Edits to an antibody Fv against transcription factor Adf-1

The target was transcription factor Adf-1 from Eumeta variegata: MTDDLIELVRQRKVIYDSKCKDYKDHFMRNAAWEEIAEILEQPVNKCKDDWAKLRNAFASALKRRRNKKSGQAAAALVPWKYEESLSFLLPYMECRSTKQM

The starting Fv, with residues labelled VH or VL and numbered sequentially along each chain, was: VH: QVQLVQSGGGVVQPRRSLRLSCAASGFTSNNPQMHWVRQAPGKGLEWVAVIGPTPSLIYYADSVKGRFTVSRDNSKNTLYLQMNSLRAEDTSVYYCARGEPVTNRPFGYVEVMATWGQGTLVTVSS VL: QPVLTQPPSASGSPGQRVTISCSGSSSNPWGNYVNWYQQLPGTAPKLLIYSSNLRLSGVPDRFSGSKSGTSASLAISGLQSEDEAVYYCAAREKRRALAEVFGGGTKLTVL

Predicted complex (target, then binder):
């Protein structure tokens, strides 16, 4: 079901595309989450919480990958299970520029 | 404009294998969902398999699970269906279909099976 | 697998309006989205309606879709002889992002 959540979010740019910044995005975001929750047969809050955990884990995995590359060739670095599935988020992630985002 | 050209069909004996191909013209690094759908002679459509933009998201119909494998080679813009342990019941025209992004307000977009290949006949006969 | 039920046949005269139903069972495909396909003899299916009520670009506006609960309908107004085809509904499999299921199809005959 984690792969299903990732794909359902990927199809709903309003959830992750920072260029959707007008105040109507909040209504569309809520509607998108209600639909995902209905499809998955899970509470809305669980879907949102699971997504937040995935997004945070992805950010941590990217940080680990960048730290290893800057210090050493990371032949022993094991990619996190969902890195490829979440790669659509890369254009919307910044590596700590302007900090504490 | 994307077109899907299918190949690899034919007549094969039961318990043998066959590999179908579906090549996209104009297919890019945008990796949409890709589907296989079959239709037995005189019968309705049966969805067979899907592979998502990432290879980890793959589903099969129960009727083919464990016997068929879907894969994609994005460098060749080609979708494959490996069909093992073929049975007479697998005799069908096999279509590939490509997801196309279409607007679905308020939720952004969905991918829909809007682009189909021409179909290829597989006949499983002794 | 979920089952989508369609009447096996429908008919109408030119200029009339026909509707084709699609209903889910207790093992229904999940979601509020139903797609409709037209299949002319000897050809690949053609998507007409997606997300239950949205027409794909290039589809005449005499085709319309609606959904209420687990039931959906395709309506064809101003029926034409070229509308004679088999029509399929399809929906996402329950709890899956991408898996699909088709209804059994409705053969539309135009008098």
């Amino acid at each position: 079901m984690t792969d299903d959540l990732i794909e359902l979010v990927r199809q709903r740019k309003v959830i992750y595309d920072s260029k959707c910044k007008d105040y109507k995005d909040h209504f569309m975001r809520n509607a998108a989450w209600e639909e995902i929750a209905e499809i998955l047969e899970q509470p809305v809050n669980k879907c949102k919480d699971d997504w937040a955990k995935l997004r945070n884990a992805f950010a941590s995995a990217l940080k680990r990958r960048r730290n290893k590359k800057s210090g050493q060739a990371a032949a022993a670095l094991v990619p996190w299970k969902y890195e490829e599935s979440l790669s659509f988020l890369l254009p919307y992630m910044e590596c700590r520029s302007t900090k504490q985002m | 404009q994307v077109q899907l050209v299918q190949s690899g069909g034919g007549v094969v004996q039961p318990r043998r294998s066959l590999r179908l191909s579906c090549a996209a013209s104009g297919f890019t690094s945008n990796n949409p969902q890709m589907h296989w759908v079959r239709q037995a002679p005189g019968k309705g459509l049966e969805w067979v398999a899907v592979i998502g933009p990432t290879p980890s998201l793959i589903y099969y119909a129960d009727s083919v699970k464990g016997r068929f494998t879907v894969s994609r080679d994005n460098s060749k813009n080609t979708l494959y269906l490996q069909m093992n342990s073929l049975r007479a019941e697998d005799t069908s025209v096999y279509y590939c279909a490509r997801g196309e992004p279409v607007t679905n307000r308020p939720f952004g977009y969905v991918e829909v099976m809007a682009t189909w290949g021409q179909g290829t006949l597989v006949t499983v006969s002794s | 697998q979920p089952v989508l039920t369609q009447p096996p046949s429908a008919s109408g005269s030119p200029g009339q309006r026909v509707t084709i139903s699609c209903s889910g069972s207790s093992s229904n495909p999940w979601g509020n989205y139903v797609n409709w396909y037209q299949q002319l003899p000897g050809t690949a299916p053609k998507l007409l309606i997606y997300s239950s009520n949205l027409r794909l670009s290039g589809v005449p506006d005499r085709f319309s879709g609606s959904k209420s609960g687990t039931s959906a309908s395709l309506a064809i107004s101003g029926l034409q002889s070229e509308d004679e085809a088999v029509y399929y509904c399809a929906a996402r499999e329950k709890r899956r992002a991408l898996a699909e299921v088709f209804g059994g199809g409705t053969k539309l005959t135009v008098l």

All structures and binding outcomes were computed, and none was measured.

Following VH L57V and VL G31R/N32I/A97G, the Fv was predicted to bind much less tightly than the starting design. VH L57 had packed against target D3 and E7, and VL A97 against target D4, E7 and L8. Shortening both may have loosened this helix contact, but the variant could not be placed reliably.

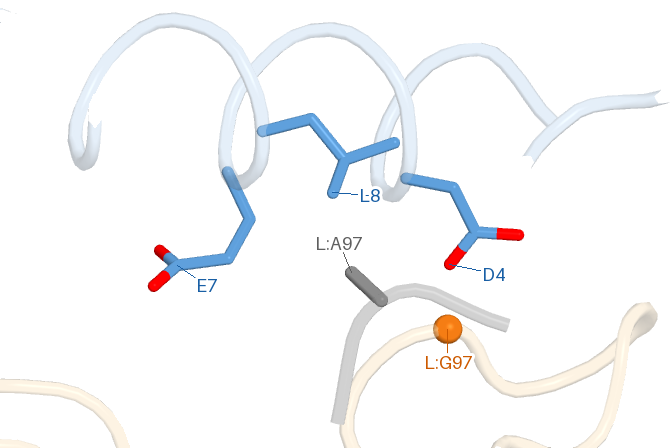
VL A97G is shown with the old side chain gray, the new residue orange and target D4, E7 and L8 blue. Only one of the repeated predictions is pictured each time, with dashes for its possible hydrogen bonds; the text goes by what most predictions agree on, which may be fewer bonds.

The predicted effect of VH S56H/F107A and VL Y33N/A97R on affinity was strongly detrimental. VH F107 and VL Y33 had set aromatic rings against target E35, and VH S56 had hydrogen-bonded to target S85. The new geometry was uncertain, leaving lost ring packing or crowding by VL R97 as possible causes.

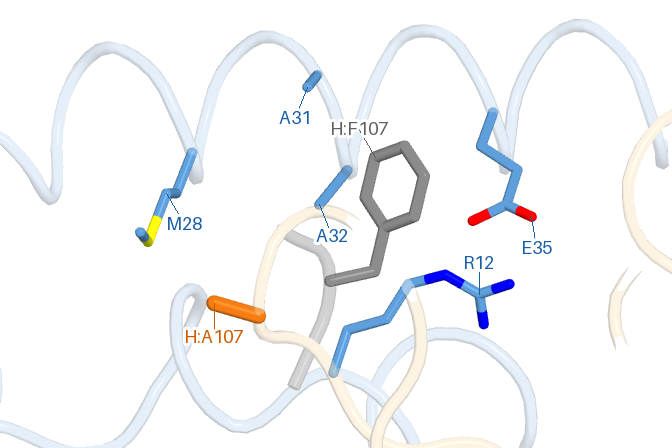
VH F107A is overlaid on the earlier pose beside target R12, A31, A32 and E35.

On this prediction, VL R92Y/R96F would make binding much weaker. VL R92 had rested against target I39, and VL R96 had formed a salt bridge with target D4. No dependable pose emerged, although neutral rings plausibly suited this acidic surface less than arginines did.

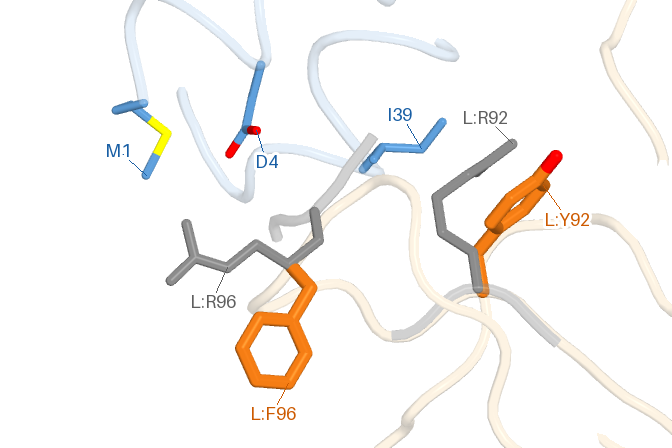
VL R92Y/R96F is shown with target M1, D4 and I39.

VH S56H/F107K left the modelled stability of the complex about unchanged and was not retained. VH H56 kept the hydrogen bond to target S85 and reached target E84. VH K107 preserved packing with target A31 and E35 but not R12 or A32, suggesting that a ring was dispensable here.

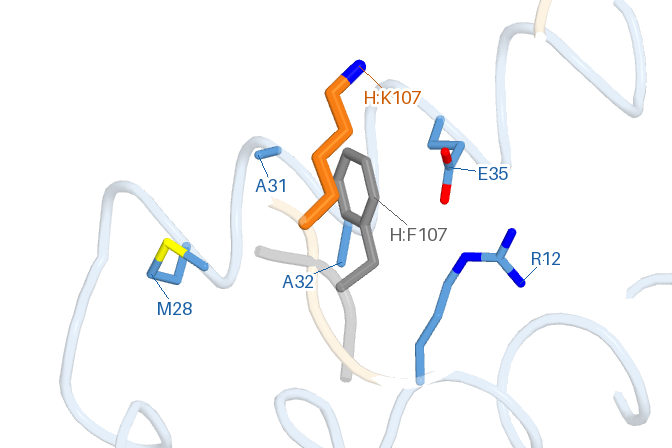
VH F107K is shown with target R12, A31, A32 and E35.

What VH Y59A and VL N32D/R95L did was sharply reduce predicted binding. The edits removed the VH Y59 hydrogen bond to target D4 and the VL R95 salt bridge to target E41, and introduced an acid near target E38. Poorer polar complementarity was a plausible cause, though the new contacts were unresolved.

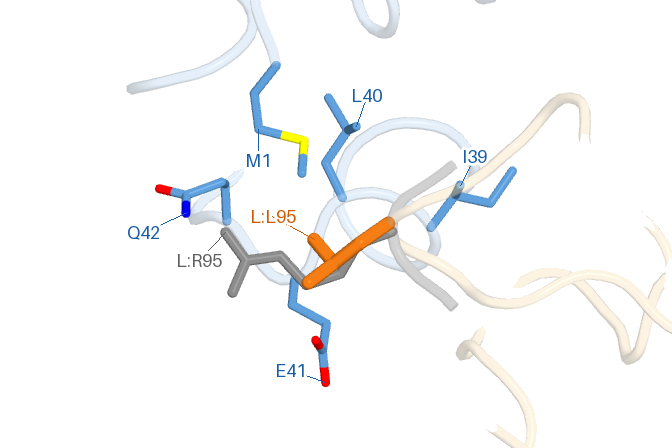
VL R95L is overlaid on the earlier pose beside target I39, L40 and E41.

Following VH L57F and VL A97P, the Fv was expected to bind much less tightly. The backbone of VL A97 had hydrogen-bonded to target D4, and proline lacks the amide hydrogen for such a bond. Without a trustworthy pose, crowding of target D3 and E7 by VH F57 also remained possible.

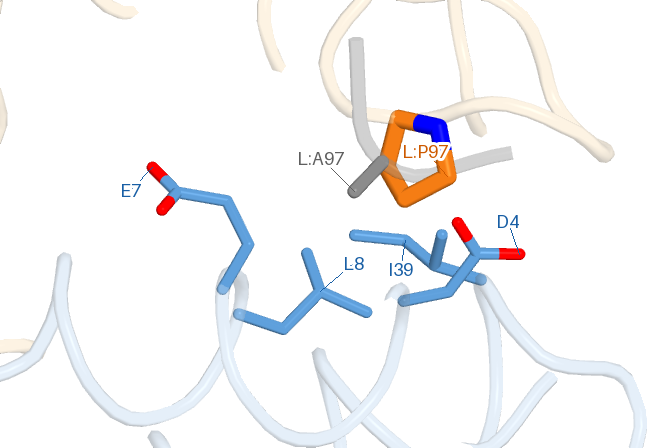
VL A97P is shown with target D4, E7 and L8.

For VH Y109F and VL N32T, essentially no effect on affinity was expected, and the starting design remained the running best. Lacking the hydroxyl, VH F109 lost a hydrogen bond to target R10, but packed against target R10, Q11 and K13 and formed a backbone hydrogen bond with Q11. VL T32 gave up only a marginal contact with target E38.

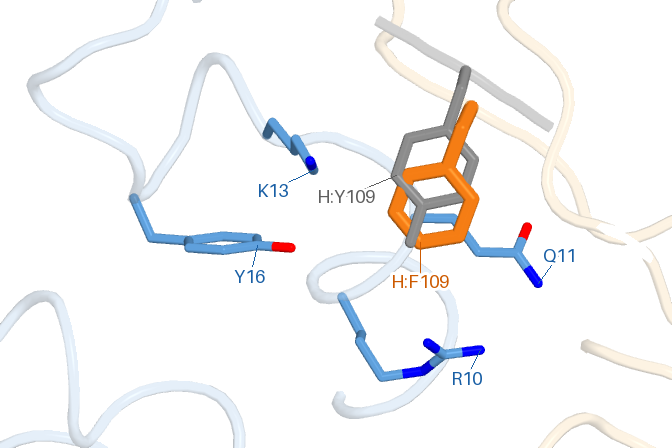
VH Y109F is shown with target R10, Q11 and K13.

VH P53Q/L57I/F107E/E111L was predicted to make binding weaker. VH P53 and VH L57 had both packed against target E7, and the variant had no reliable placement. VH L111 could not retain the salt bridge to target R10, and VH E107 may have been repelled by target E35.

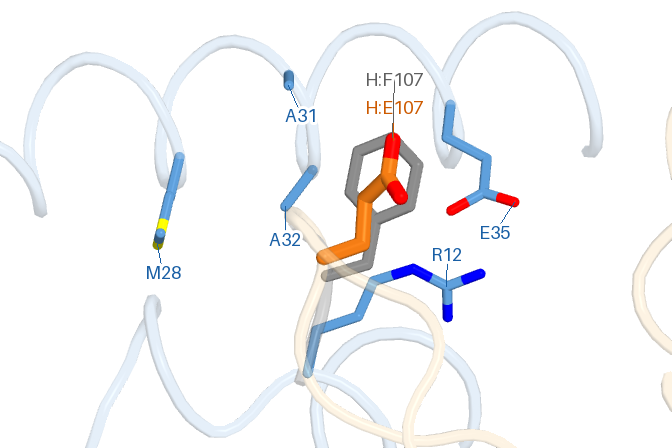
VH F107E is overlaid on the earlier pose beside target R12, A31, A32 and E35.

VH V102F/Y109F and VL W30G/L56P stabilized the modelled complex, and this variant became the running best. VH F109 again exchanged its hydrogen bond to target R10 for packing and a backbone bond with target Q11. VL G30 only grazed target E38, while VH 102 and VL 56 made no persistent contact before or after. Since VH Y109F had also appeared in a neutral variant, these contacts did not explain the gain.

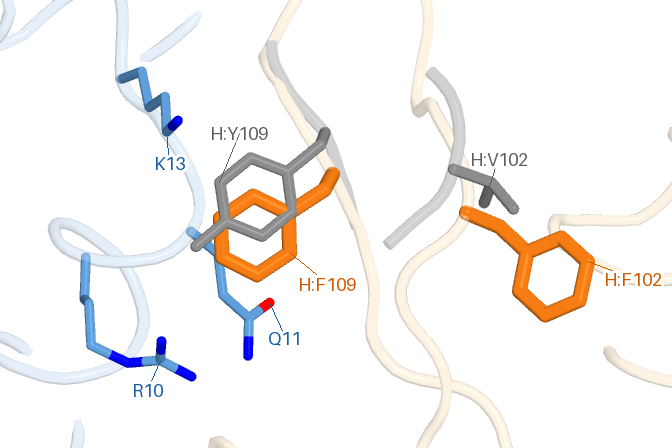
VH V102F/Y109F is shown with target R10, Q11 and K13.

The net result of VL G31Y/Y33W/K94I/R95H was to reduce predicted binding. Both salt bridges to target E41 disappeared, although VL H95 hydrogen-bonded to it. VL Y31 and VL W33 lacked their predecessors' hydrogen bonds to target E38 and E35, respectively, and VH F107 lost packing. A new salt bridge from VH R105 to target E35 apparently did not compensate.

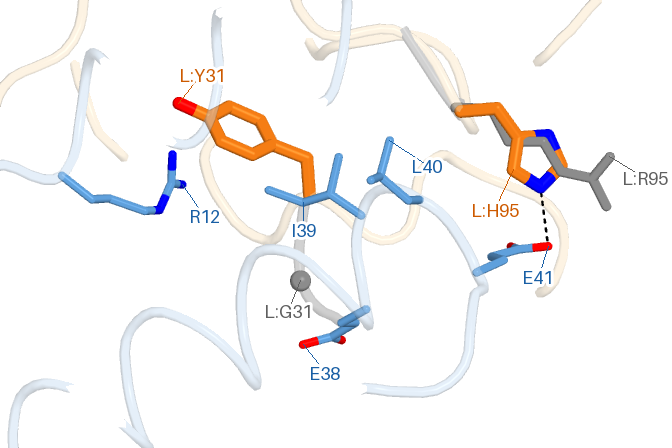
VL G31Y/R95H is shown with target E38, I39 and E41.

Following VL G30S/Y33H/L98I, the Fv was predicted to bind more tightly, and the edits were carried forward. VL S30 turned a glancing contact with target E38 into a hydrogen bond, as suits a small hydroxyl beside a carboxylate. VL I98 kept the packing against target E7, and VH Y59 gained packing against target D4. These gains may have outweighed losses that included the hydrogen bonds from VL Y33 to target E35 and VH S56 to target S85.

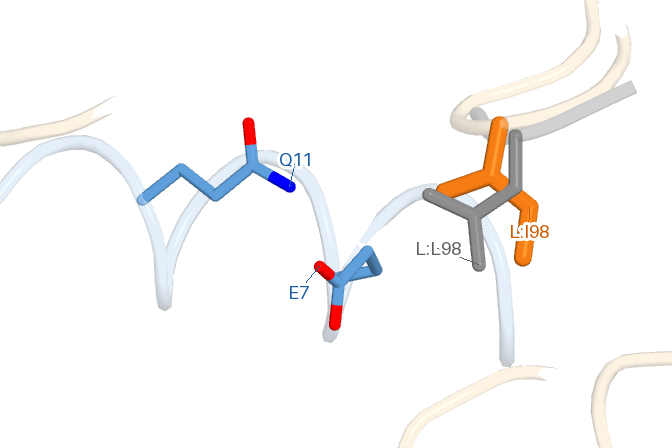
VL L98I is shown with target E7 and Q11.

The computed effect of VH P32G/S56N/P106I and VL I98L on affinity was detrimental. VH N56 lost the hydrogen bond that serine had made to target D3, whereas VH I106 and VL L98 still met target M28 and E7, respectively. Packing of VH P53 against target E7 and VH Y59 against target D4 also vanished, suggesting a loosened CDR-H2.

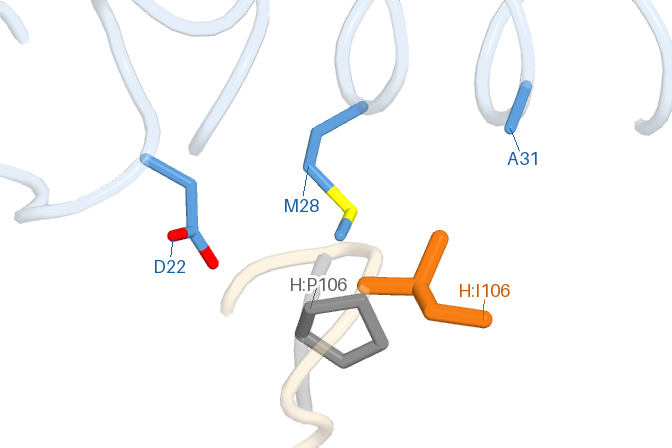
VH P106I is shown with target D22, M28 and A31.

On this prediction, VH T54A/F107N would make binding stronger, and the variant became the running best. VH F107 had lain against target R12, V14, M28, A31 and A32. The smaller, polar VH N107 packed against target V14 and C20, kept a backbone bond with target K13 and gained a hydrogen bond to target D22, which may have favored it. VH A54 traded packing with target E84 and a hydrogen bond to target S85 for packing with S85. Neither edit was tested alone.

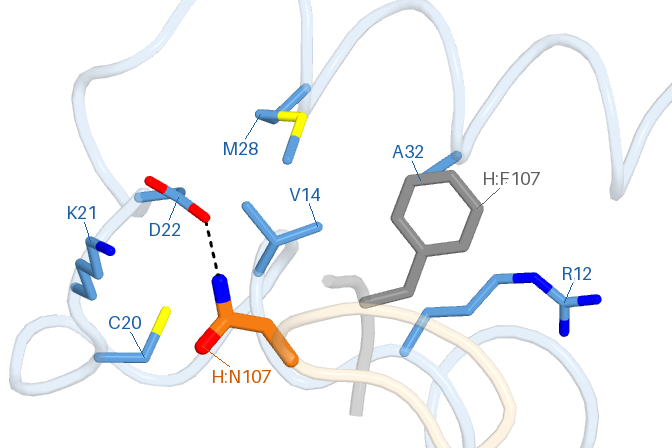
VH F107N is shown with target V14, C20, D22 and M28.

VH V110I and VL N32D/H33Y destabilized the modelled complex. VL Y33 regained its hydrogen bond to target E35, VH I110 brushed target Q11 as valine had, and VL 32 still made no lasting contact. The contacts did not explain the decline, although added negative charge near an acidic helix may have contributed.

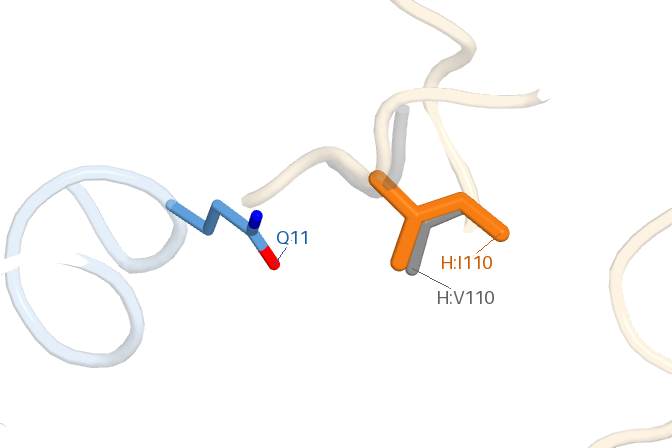
VH V110I is shown with target Q11.

What VH A54L/P55D/E111D and VL S30I did was reduce expected binding. VL I30 lost serine's hydrogen bonds to target E38, and VH D55 lost proline's packing against target E84, possibly through charge repulsion. VH L54 shifted from target S85 to E84, while VH D111 retained the salt bridge to target R10.

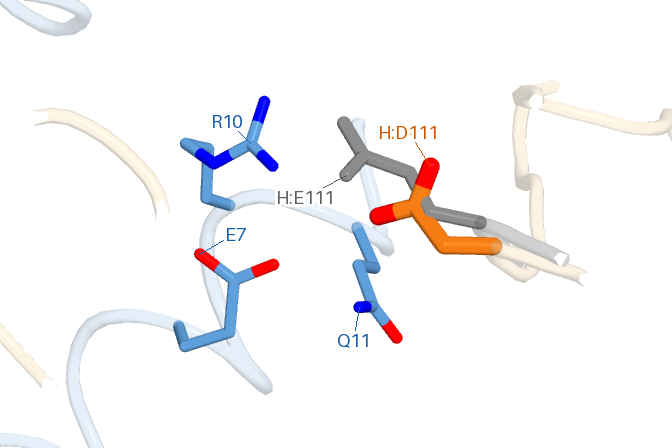
VH E111D is shown with target E7, R10 and Q11.

Following VH N107F/V110I and VL P29I, the Fv was predicted to bind less tightly. VH F107 kept the backbone bond with target K13 but lost asparagine's contacts with target V14, C20 and D22, and VL I29 lost a faint contact with target E38. This was consistent with a preference for asparagine, although VH V110I had also appeared in an earlier unfavorable variant.

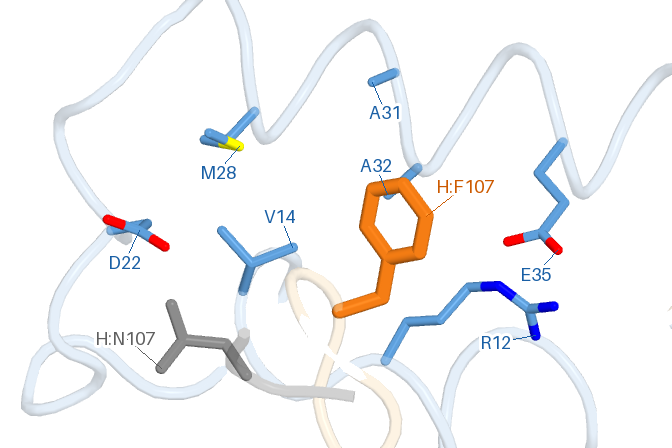
VH N107F is shown with target V14, D22 and M28.

The best design overall carried VH T54A/V102F/F107N/Y109F and VL W30S/Y33H/L56P/L98I. It was predicted to bind much more tightly than the start, with moderate confidence in its interface.

Its sequence was: VH: QVQLVQSGGGVVQPRRSLRLSCAASGFTSNNPQMHWVRQAPGKGLEWVAVIGPAPSLIYYADSVKGRFTVSRDNSKNTLYLQMNSLRAEDTSVYYCARGEPFTNRPNGFVEVMATWGQGTLVTVSS VL: QPVLTQPPSASGSPGQRVTISCSGSSSNPSGNHVNWYQQLPGTAPKLLIYSSNLRPSGVPDRFSGSKSGTSASLAISGLQSEDEAVYYCAAREKRRAIAEVFGGGTKLTVL

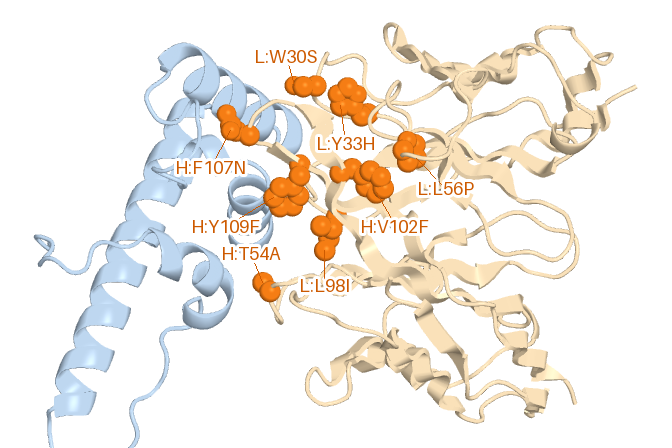
The whole final complex is shown with the target pale blue, the binder pale orange and side chains that differ from the start as orange spheres.

The predictions favored compact packing and hydrogen bonding along the target's N-terminal helix. VL A97, VL I98, VH P53 and VH L57 packed around target E7, VH Y59 and the VL A97 backbone bonded to target D4, and acidic VH E111 paired with target R10. In CDR-H3, they favored an aromatic ring at VH 109 against target R10 and Q11, and asparagine at VH 107 near target D22. The acidic stretch from target E35 to E41 was best matched by a small hydrogen-bond donor at VL 30 and positive side chains at VL 95 and VH 105.

The predictions disfavored variants that replaced VL A97 or VH L57, removed basic residues from CDR-L3, or placed acids at VL 32, VH 55 or VH 107. Because every variant combined edits, these preferences remained inferences.